# Mutating a minibinder against a ToxN/AbiQ family toxin

The target is a type III toxin-antitoxin system ToxN/AbiQ family toxin from Eubacteriales.

Target sequence: MKRLKLYRMDPTYNEYLREVDKKVPYIKNEKENRPFVGIVLSIGQVNYYAPLTSPKVKHQKMKNQIDFIKIMQGELGAINLNNMVPADAEILYEINIEALSEETKAEKDYKNLLKNQISWCNANREIIYHKAFKLYIR

Starting minibinder: MTSEEVRRFFRLFSLRGLRRILRLAQAALRFIRRRSGSRRTRRTSPAWQEYIDDLRAVIAEEEREEQ

This is the structural model for those sequences.
């Protein structure tokens, strides 16, 4: 299986997707947008990417959305496979986690969160891939 | 993957799932075409259109079976 990576979505593309599916997460700007994990599913030449949720902001919604894949039992957020979106390499861009700023405590904490999230995702790759495939099967 | 293989894969999916995938794929194609409008670098539009055509074909088949 291919290694999972984290990506950022073009905000204009986000607007196009949200016009037809309001469950696609809102992206306010490039610096603070929600990361996506991919590639979680491929069909032909089209790849799919799933949004990550914040561990602190979505606590009540996580209780109401039982189909999430919780990252470390929710301590590092969750993968929302229900809201996965199609894209290709020219529409999303990979996050270079190692290049992220560590100048403030908040920046260090965010960088560490992403490192821990992607490490967990790659340790659990088979579960993620299997659930993404099963989500659309009858 | 050939078109036949893609359609065989889509037939495994629920109609609800296929309809969601179609809406998102159509939005993706609108984005690509708008950004590639007058430029000669619109190499990805035909691949996305073929993907959408396969989706529409399978959805139409499943809608007929539900009648």
């Amino acid at each position: 299986m291919k290694r999972l990576k984290l990506y950022r979505m073009d905000p204009t593309y986000n607007e196009y997707l949200r016009e037809v599916d309001k469950k696609v997460p809102y992206i306010k700007n490039e610096k603070e947008n929600r990361p996506f994990v991919g590639i979680v599913l491929s069909i032909g030449q089209v790849n799919y990417y799933a949004p990550l949720t914040s561990p602190k902001v979505k606590h009540q919604k996580m209780k109401n959305q039982i189909d999430f894949i919780k990252i470390m039992q929710g301590e590092l957020g969750a993968i929302n496979l229900n809201n996965m979106v199609p894209a290709d390499a020219e529409i999303l861009y990979e996050i270079n986690i190692e290049a992220l700023s560590e100048e403030t405590k908040a920046e260090k904490d965010y960088k560490n969160l992403l490192k821990n999230q992607i490490s967990w995702c790659n340790a659990n790759r088979e579960i993620i891939y299997h659930k993404a495939f099963k989500l659309y099967i009858r | 993957m050939t078109s036949e293989e893609v359609r065989r894969f889509f037939r495994l999916f629920s109609l609800r799932g296929l309809r969601r995938i179609l809406r998102l794929a159509q939005a993706a194609l609108r984005f690509i075409r708008r950004r590639s409008g007058s430029r000669r670098t619109r190499r990805t539009s035909p691949a996305w259109q073929e993907y959408i055509d396969d989706l529409r074909a399978v959805i139409a088949e499943e809608e007929r079976e539900e009648q």

Every structure here, and every verdict on whether a mutation raises, lowers or preserves binding, is computed rather than measured.

## Trial 1: A28R

After A28R, the predicted interface is far less stable, so the starting design stays. In binder helix 2, A28 rests against target Y13. Arginine keeps that contact, reaches target I91 and forms salt bridges with D88 and E90. However, binder R23, A27 and R34 lose contacts with target V20, L17 and Y16, which may outweigh the new charge pairs.

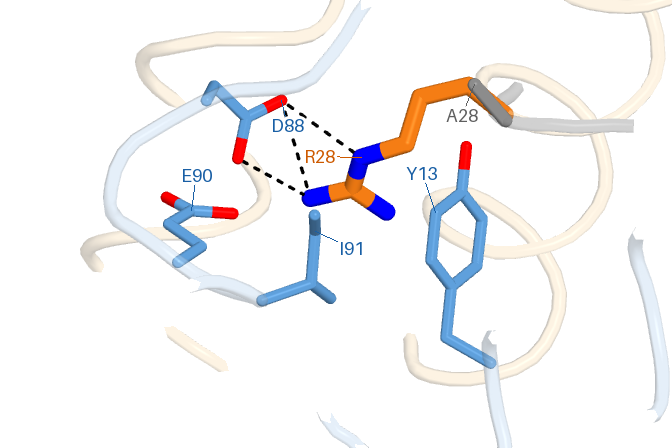
A28R beside target Y13, D88, E90 and I91, with the old side chain gray, the new one orange and target residues blue. Dashes in these pictures mark polar contacts in a single prediction; the description keeps to bonds found in a majority of the models.

## Trial 2: I21T, I32V, A47D

According to the prediction, I21T, I32V and A47D leave the binder about as good at holding the target, and they are not kept. The smaller side chains at 21 and 32 in helix 2 draw back from target Y136 and I91. In helix 3, D47 gains a backbone hydrogen bond to target Q45 and binder P46 joins the interface, possibly compensating.

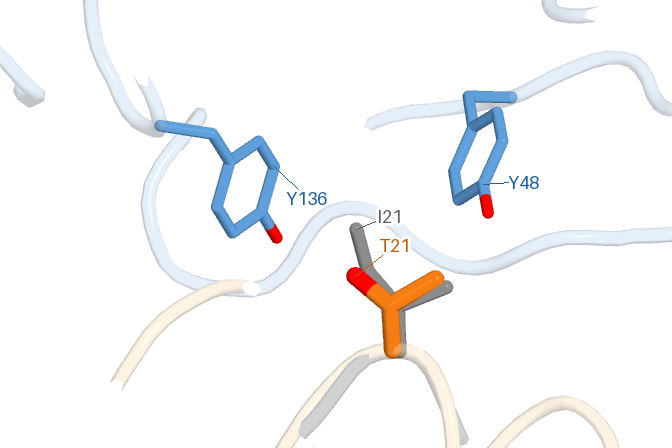
I21T with target Y48 and Y136.

## Trial 3: V6A

For V6A, modelled binding falls below that of the starting design. V6, in binder helix 1, only grazes target I43 and G44, and alanine makes no lasting contact. Even this light hydrophobic cover may be useful, so valine stays.

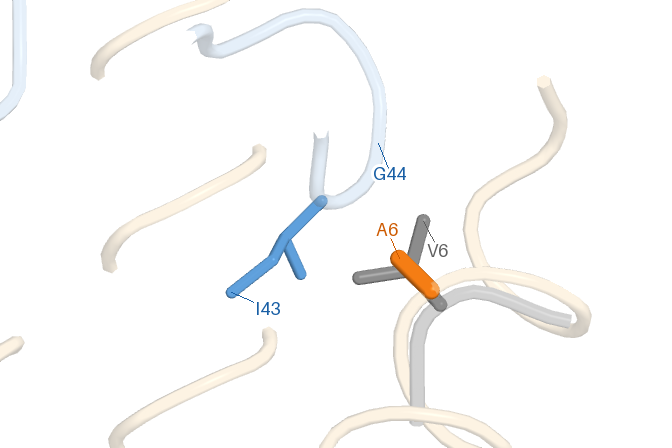
V6A with target I43 and G44.

## Trial 4: R23Q, A28V, T44S

With R23Q, A28V and T44S, the binder is expected to show a large loss in affinity, and the set is dropped. Glutamine gives up the hydrogen bond from R23 to the backbone of target V20, and binder R20 loses its bond to target M84. V28 adds contact with target P86 and S44 bonds to target D88, apparently too little to compensate. No single mutation can be blamed.

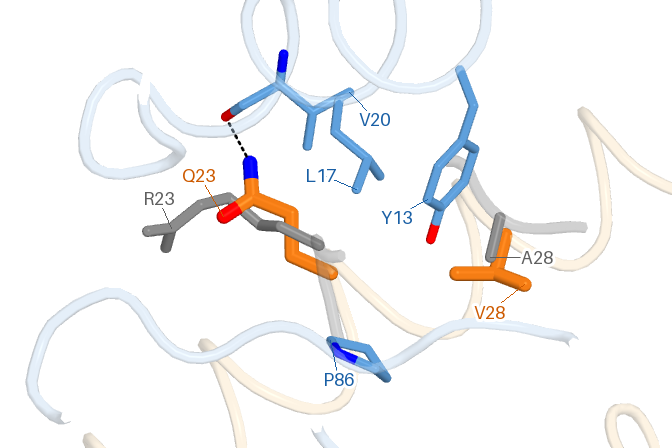
A28V and R23Q with target Y13, L17, V20 and P86.

## Trial 5: F31S, R34V, W48V

Together, F31S, R34V and W48V seem to hurt predicted binding badly and are discarded. Originally, binder F31 lies among target D10, T12, Y13, Y16 and I91, R34 bonds to target Y16, and W48 covers target V46, P86 and A87. The variant cannot be placed reliably, so its contacts are unknown. Removing large aromatic side chains from both helix 2 and helix 3 is a plausible cause.

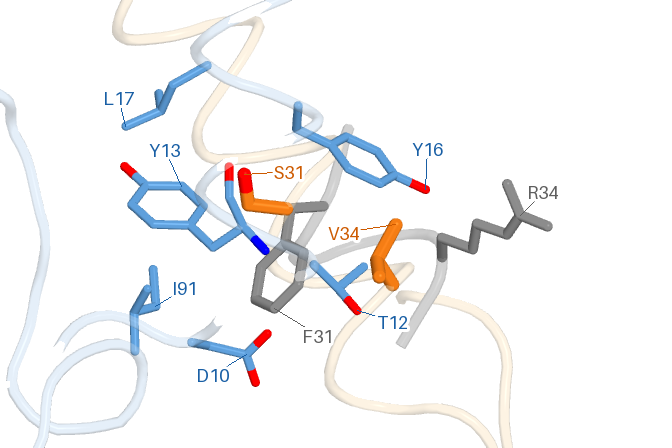
F31S and R34V laid onto the earlier design's pose, with target D10, T12, Y13, Y16, L17 and I91.

## Trial 6: R35Q, R43K, A47R

The modelled interface after R35Q, R43K and A47R is about as stable as before, so the starting design remains. Binder position 35 loses its salt bridge to target D10, while R47 gains one to target D88 and bonds to the backbone of Q45. These changes may cancel out. Neither side chain at binder position 43 engages the target consistently.

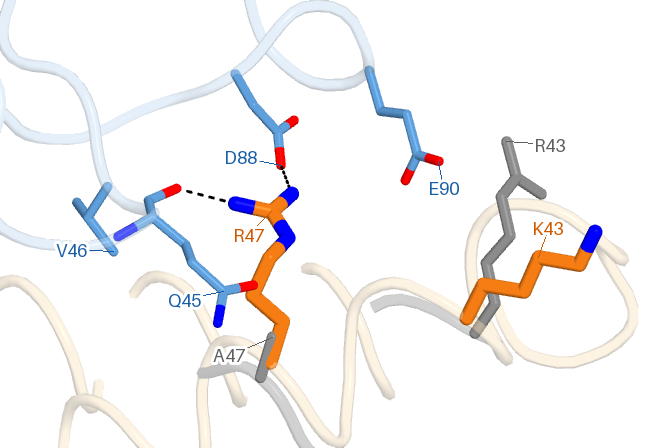
A47R and R43K with target Q45, V46, D88 and E90.

## Trial 7: F9I

F9I is predicted to make the binder better at holding the target, and this becomes the best design so far. In helix 1, phenylalanine contacts target I43 and F133, whereas isoleucine keeps only I43. Elsewhere, binder L12 meets target I137 and R20 bonds to the backbone of target N82, although R34 loses its bond to target Y16. The smaller hydrophobic side chain may let the helix settle more favorably.

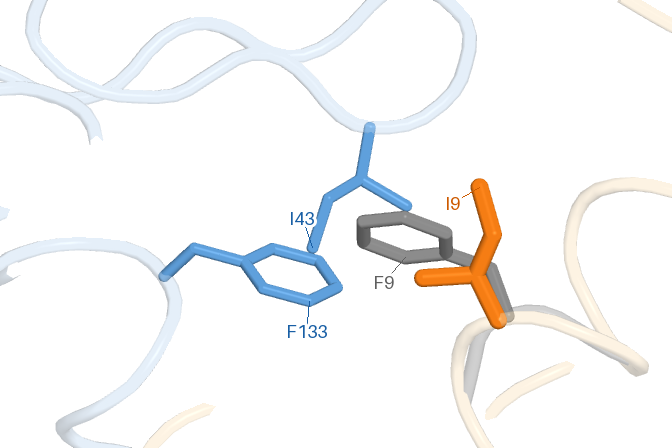
F9I with target I43 and F133.

## Trial 8: R34Y

Computed binding for R34Y is on a par with the F9I design, which stays. Late in helix 2, arginine leans on target Y16, and tyrosine covers T12 as well. The extra contact brings no evident benefit, suggesting a tolerant position.

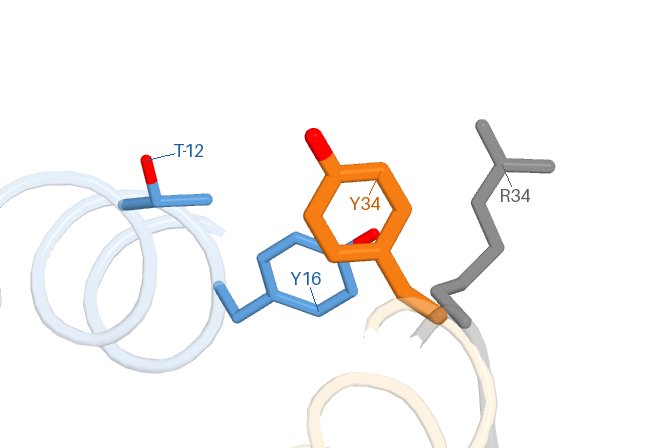
R34Y with target T12 and Y16.

## Trial 9: R11Y, A27S, F31R

After R11Y, A27S and F31R, expected affinity drops, and none is carried forward. Binder position 11 keeps its backbone bond to target R138, and S27 adds a bond to the backbone of target Y16. R31 gains a salt bridge with target D10 but loses I91. Putting a charge in this largely aromatic patch may be costly, though the trial does not isolate it.

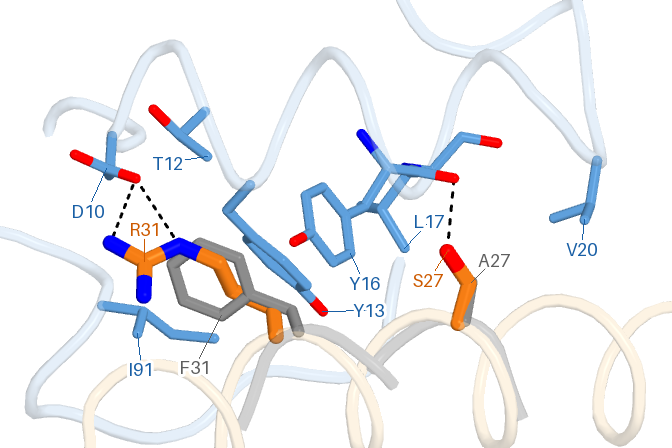
F31R and A27S with target D10, T12, Y13, Y16, L17, V20 and I91.

## Trial 10: R23D

R23D seems to do little to predicted binding and is not adopted. Aspartate still touches target V20 but loses the hydrogen bond to its backbone. Since even a charge reversal is tolerated, neither that bond nor a positive charge looks essential at this helix 2 position.

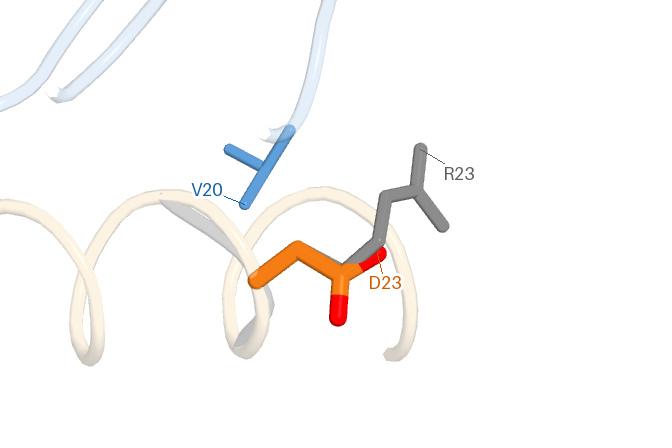
R23D with target V20.

## Trial 11: G17A, F31M, R34M

G17A, F31M and R34M leave the computed interface about as stable, so the best design so far is unchanged. Binder M31 covers the patch around target Y13, Y16 and I91, suggesting that a flexible hydrophobic chain can stand in for the ring. A17 settles against target Y136 and M34 reaches target T12, while binder I9, L12 and R20 lose contacts.

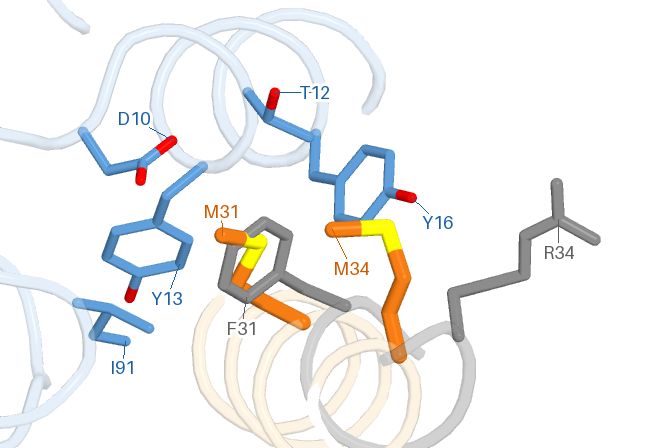
F31M and R34M with target D10, T12, Y13, Y16 and I91.

## Trial 12: A28W

According to the prediction, A28W makes the binder much worse at holding the target, and it is dropped. Tryptophan keeps the contact with target Y13 and extends to D88 and I91. Yet binder I9, L12 and R23 lose packing with target I43, I137 and V20, and binder R16 approaches the similarly charged target K23. Accommodating the rigid ring may disturb the wider fit.

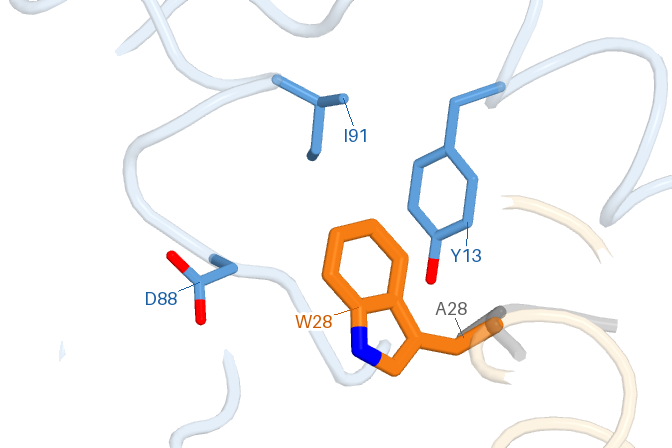
A28W with target Y13, D88 and I91.

## Trial 13: R39A, W48Y, E62Y

Modelled binding with R39A, W48Y and E62Y roughly matches the best design so far, which is retained. In helix 3, Y48 still covers target V46 and P86 and bonds to the backbone of A87, so another aromatic appears workable. Y62 gives up the salt bridge to target R138, perhaps offset by new bonds from binder S38 and T41 to target E90. Position 39 has no lasting contact either way.

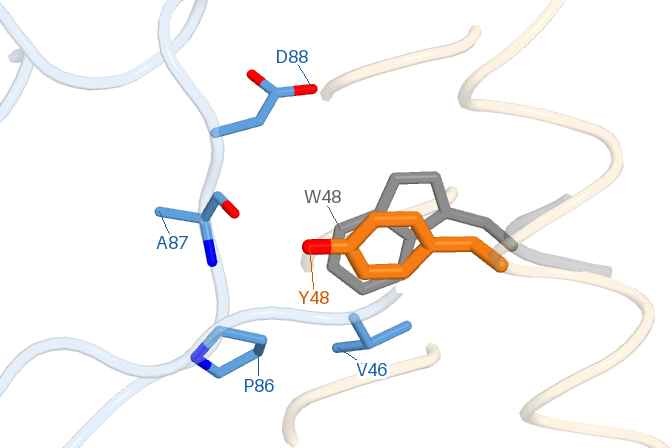
W48Y with target V46, P86, A87 and D88.

## Trial 14: L12Y, A27L, A28P

L12Y, A27L and A28P bring a large loss in expected affinity and are discarded. Binder position 12 loses both its contact with target I137 and its backbone pairing with R138. L27 touches target Y16 and L17, but P28 only brushes target Y13, the binder shifts, and its R20 lets go of target D21, M84 and Y136. Proline may distort helix 2, though its effect is not isolated.

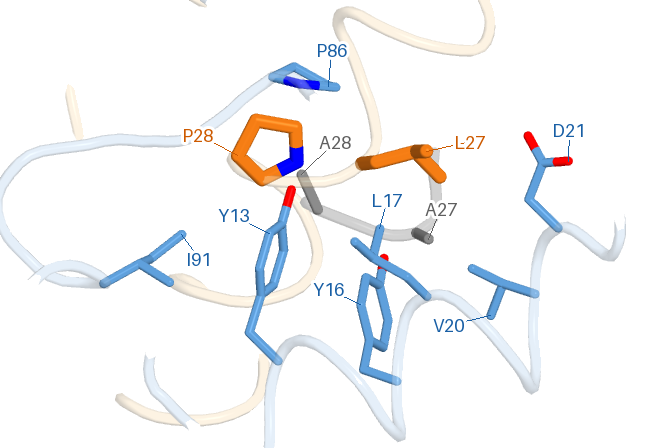
A27L and A28P with target Y13, Y16, L17, V20, D21, P86 and I91.

## Trial 15: V6I, R11E, L24Y

V6I, R11E and L24Y seem to hurt predicted binding and are not kept. Binder I6 meets target G44, and E11 retains the backbone bond to target R138. Where L24 rests on target P86, tyrosine also reaches target L17, D21, V24 and V85, bonding to D21. Its bulk may displace nearby binder R20, which loses its bonds to target M84 and Y136.

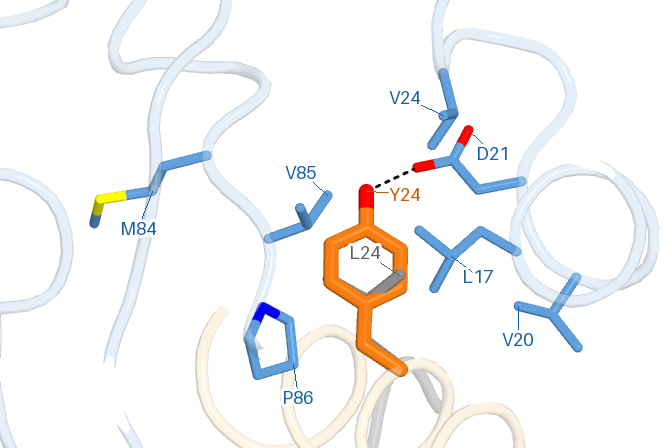
L24Y with target L17, V20, D21, V24, M84, V85 and P86.

## Trial 16: A28R, A47I, E65A

After A28R, A47I and E65A, the predicted interface is more stable, and all three join F9I in the best design so far. Binder R28 lies against target Y13 and I91 and forms salt bridges with D88 and E90. I47 sits more closely against target Q45 than alanine does, while position 65 has no lasting contact before or after.

Arginine makes the same contacts in trial 1, where the design fares far worse, so they cannot explain the reversal. The difference presumably lies with F9I, A47I, E65A or some combination.

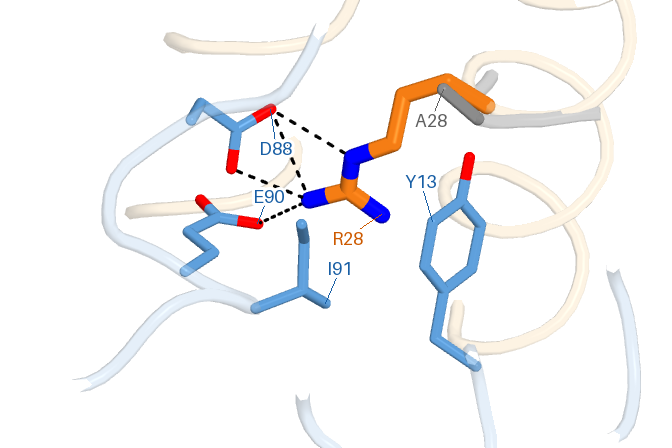
A28R with target Y13, D88, E90 and I91.

## Trial 17: A25V, F31M, R34M

A25V, F31M and R34M are predicted to leave the binder's hold about the same, and are not adopted. In helix 2, V25 closes on target P86, while position 34 still only skims target Y16. M31 keeps the contacts with target T12, Y13 and Y16 and adds I91, again suggesting that methionine suits this patch.

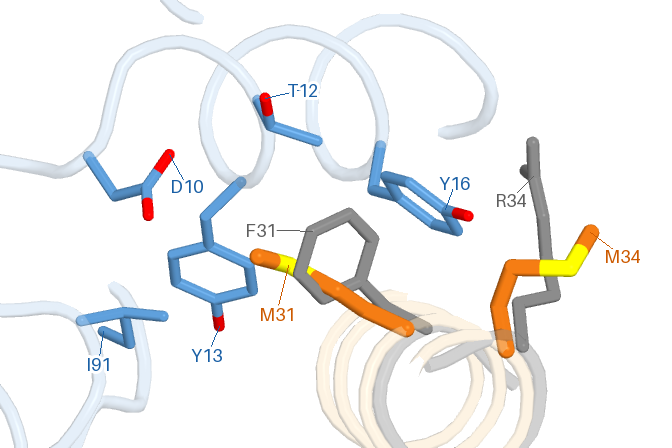
F31M and R34M with target D10, T12, Y13, Y16 and I91.

## Trial 18: I21L, L24V, T44R

For I21L, L24V and T44R, computed binding falls short of the best design so far, which stays. Binder L21 preserves the contacts with target Y48 and Y136, but the shorter valine at 24 loses target V85. R44 trades a hydrogen bond with target E90 for a salt bridge with D88 and a bond to Q45. Thinner hydrophobic packing, also seen at binder I9 and L12, may account for the loss.

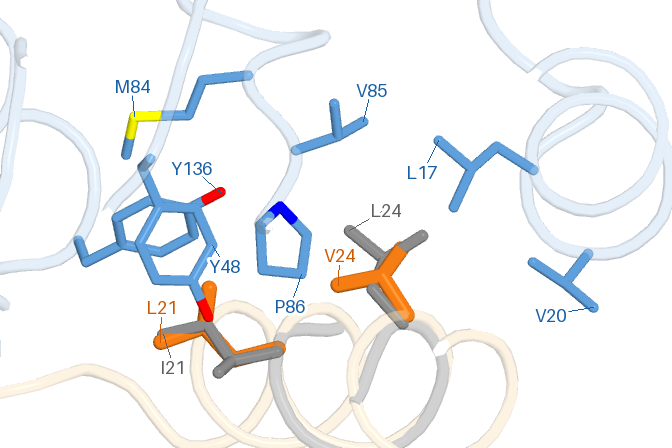
L24V and I21L with target L17, V20, Y48, M84, V85, P86 and Y136.

## Trial 19: R23W

With R23W, expected affinity is about unchanged, and arginine stays. Tryptophan replaces a salt bridge to target D21 with contact across L17, V20 and D21. This spot offers both charge and hydrophobic surface, which may be why quite different side chains are tolerated.

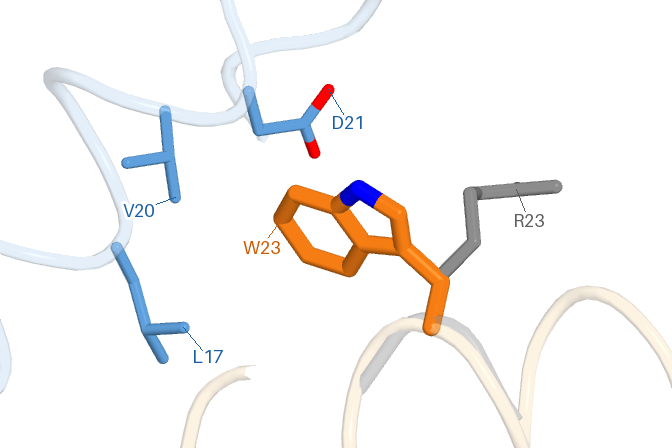
R23W with target L17, V20 and D21.

## The final design

The best design overall comes from trial 16 and carries F9I, A28R, A47I and E65A. It is predicted to bind far better than the start, with a confidently modelled interface.

Final sequence: MTSEEVRRIFRLFSLRGLRRILRLAQARLRFIRRRSGSRRTRRTSPIWQEYIDDLRAVIAEEERAEQ

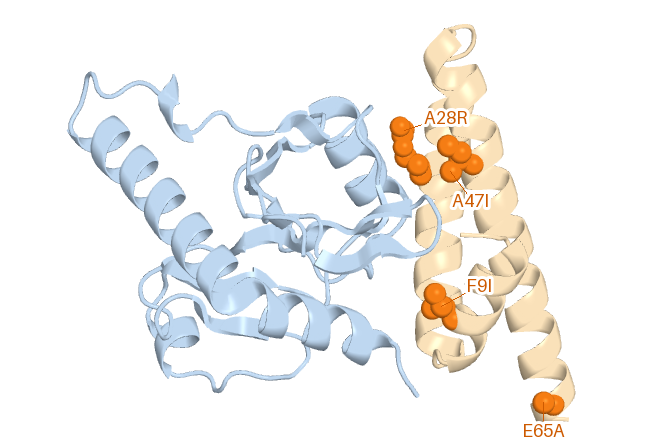
The final complex, with the target pale blue, the binder pale orange and side chains that differ from the start as orange spheres.

## What this target wants from a binder

The predictions favor hydrophobic contact from all three helices. Binder I9, F10 and F13 gather on target I43, with isoleucine preferred to phenylalanine at 9, while the backbone at binder 12 and 14 pairs with target R138 and Y136. In helix 2, I21 covers target Y48 and Y136, and L24 fits target V85 and P86. Position 31 suits phenylalanine or methionine against target Y13 and Y16. In helix 3, an aromatic at 48 covers target V46 and P86, alongside binder Y51.

Polar contacts complete the modelled interface. Binder R20 bonds to target M84 and Y136, and R28 pairs with target D88 and E90, although that arginine is favored only in company with the other retained mutations. Binder positions 23 and 34 tolerate variety.

The predictions disfavor alanine at 6 and tryptophan at 28. With less certainty, because other mutations came along, they also disfavor valine or proline at 28, tyrosine or valine at 24, and serine or arginine at 31. A side chain that gains contacts locally can still cost the binder its predicted fit elsewhere.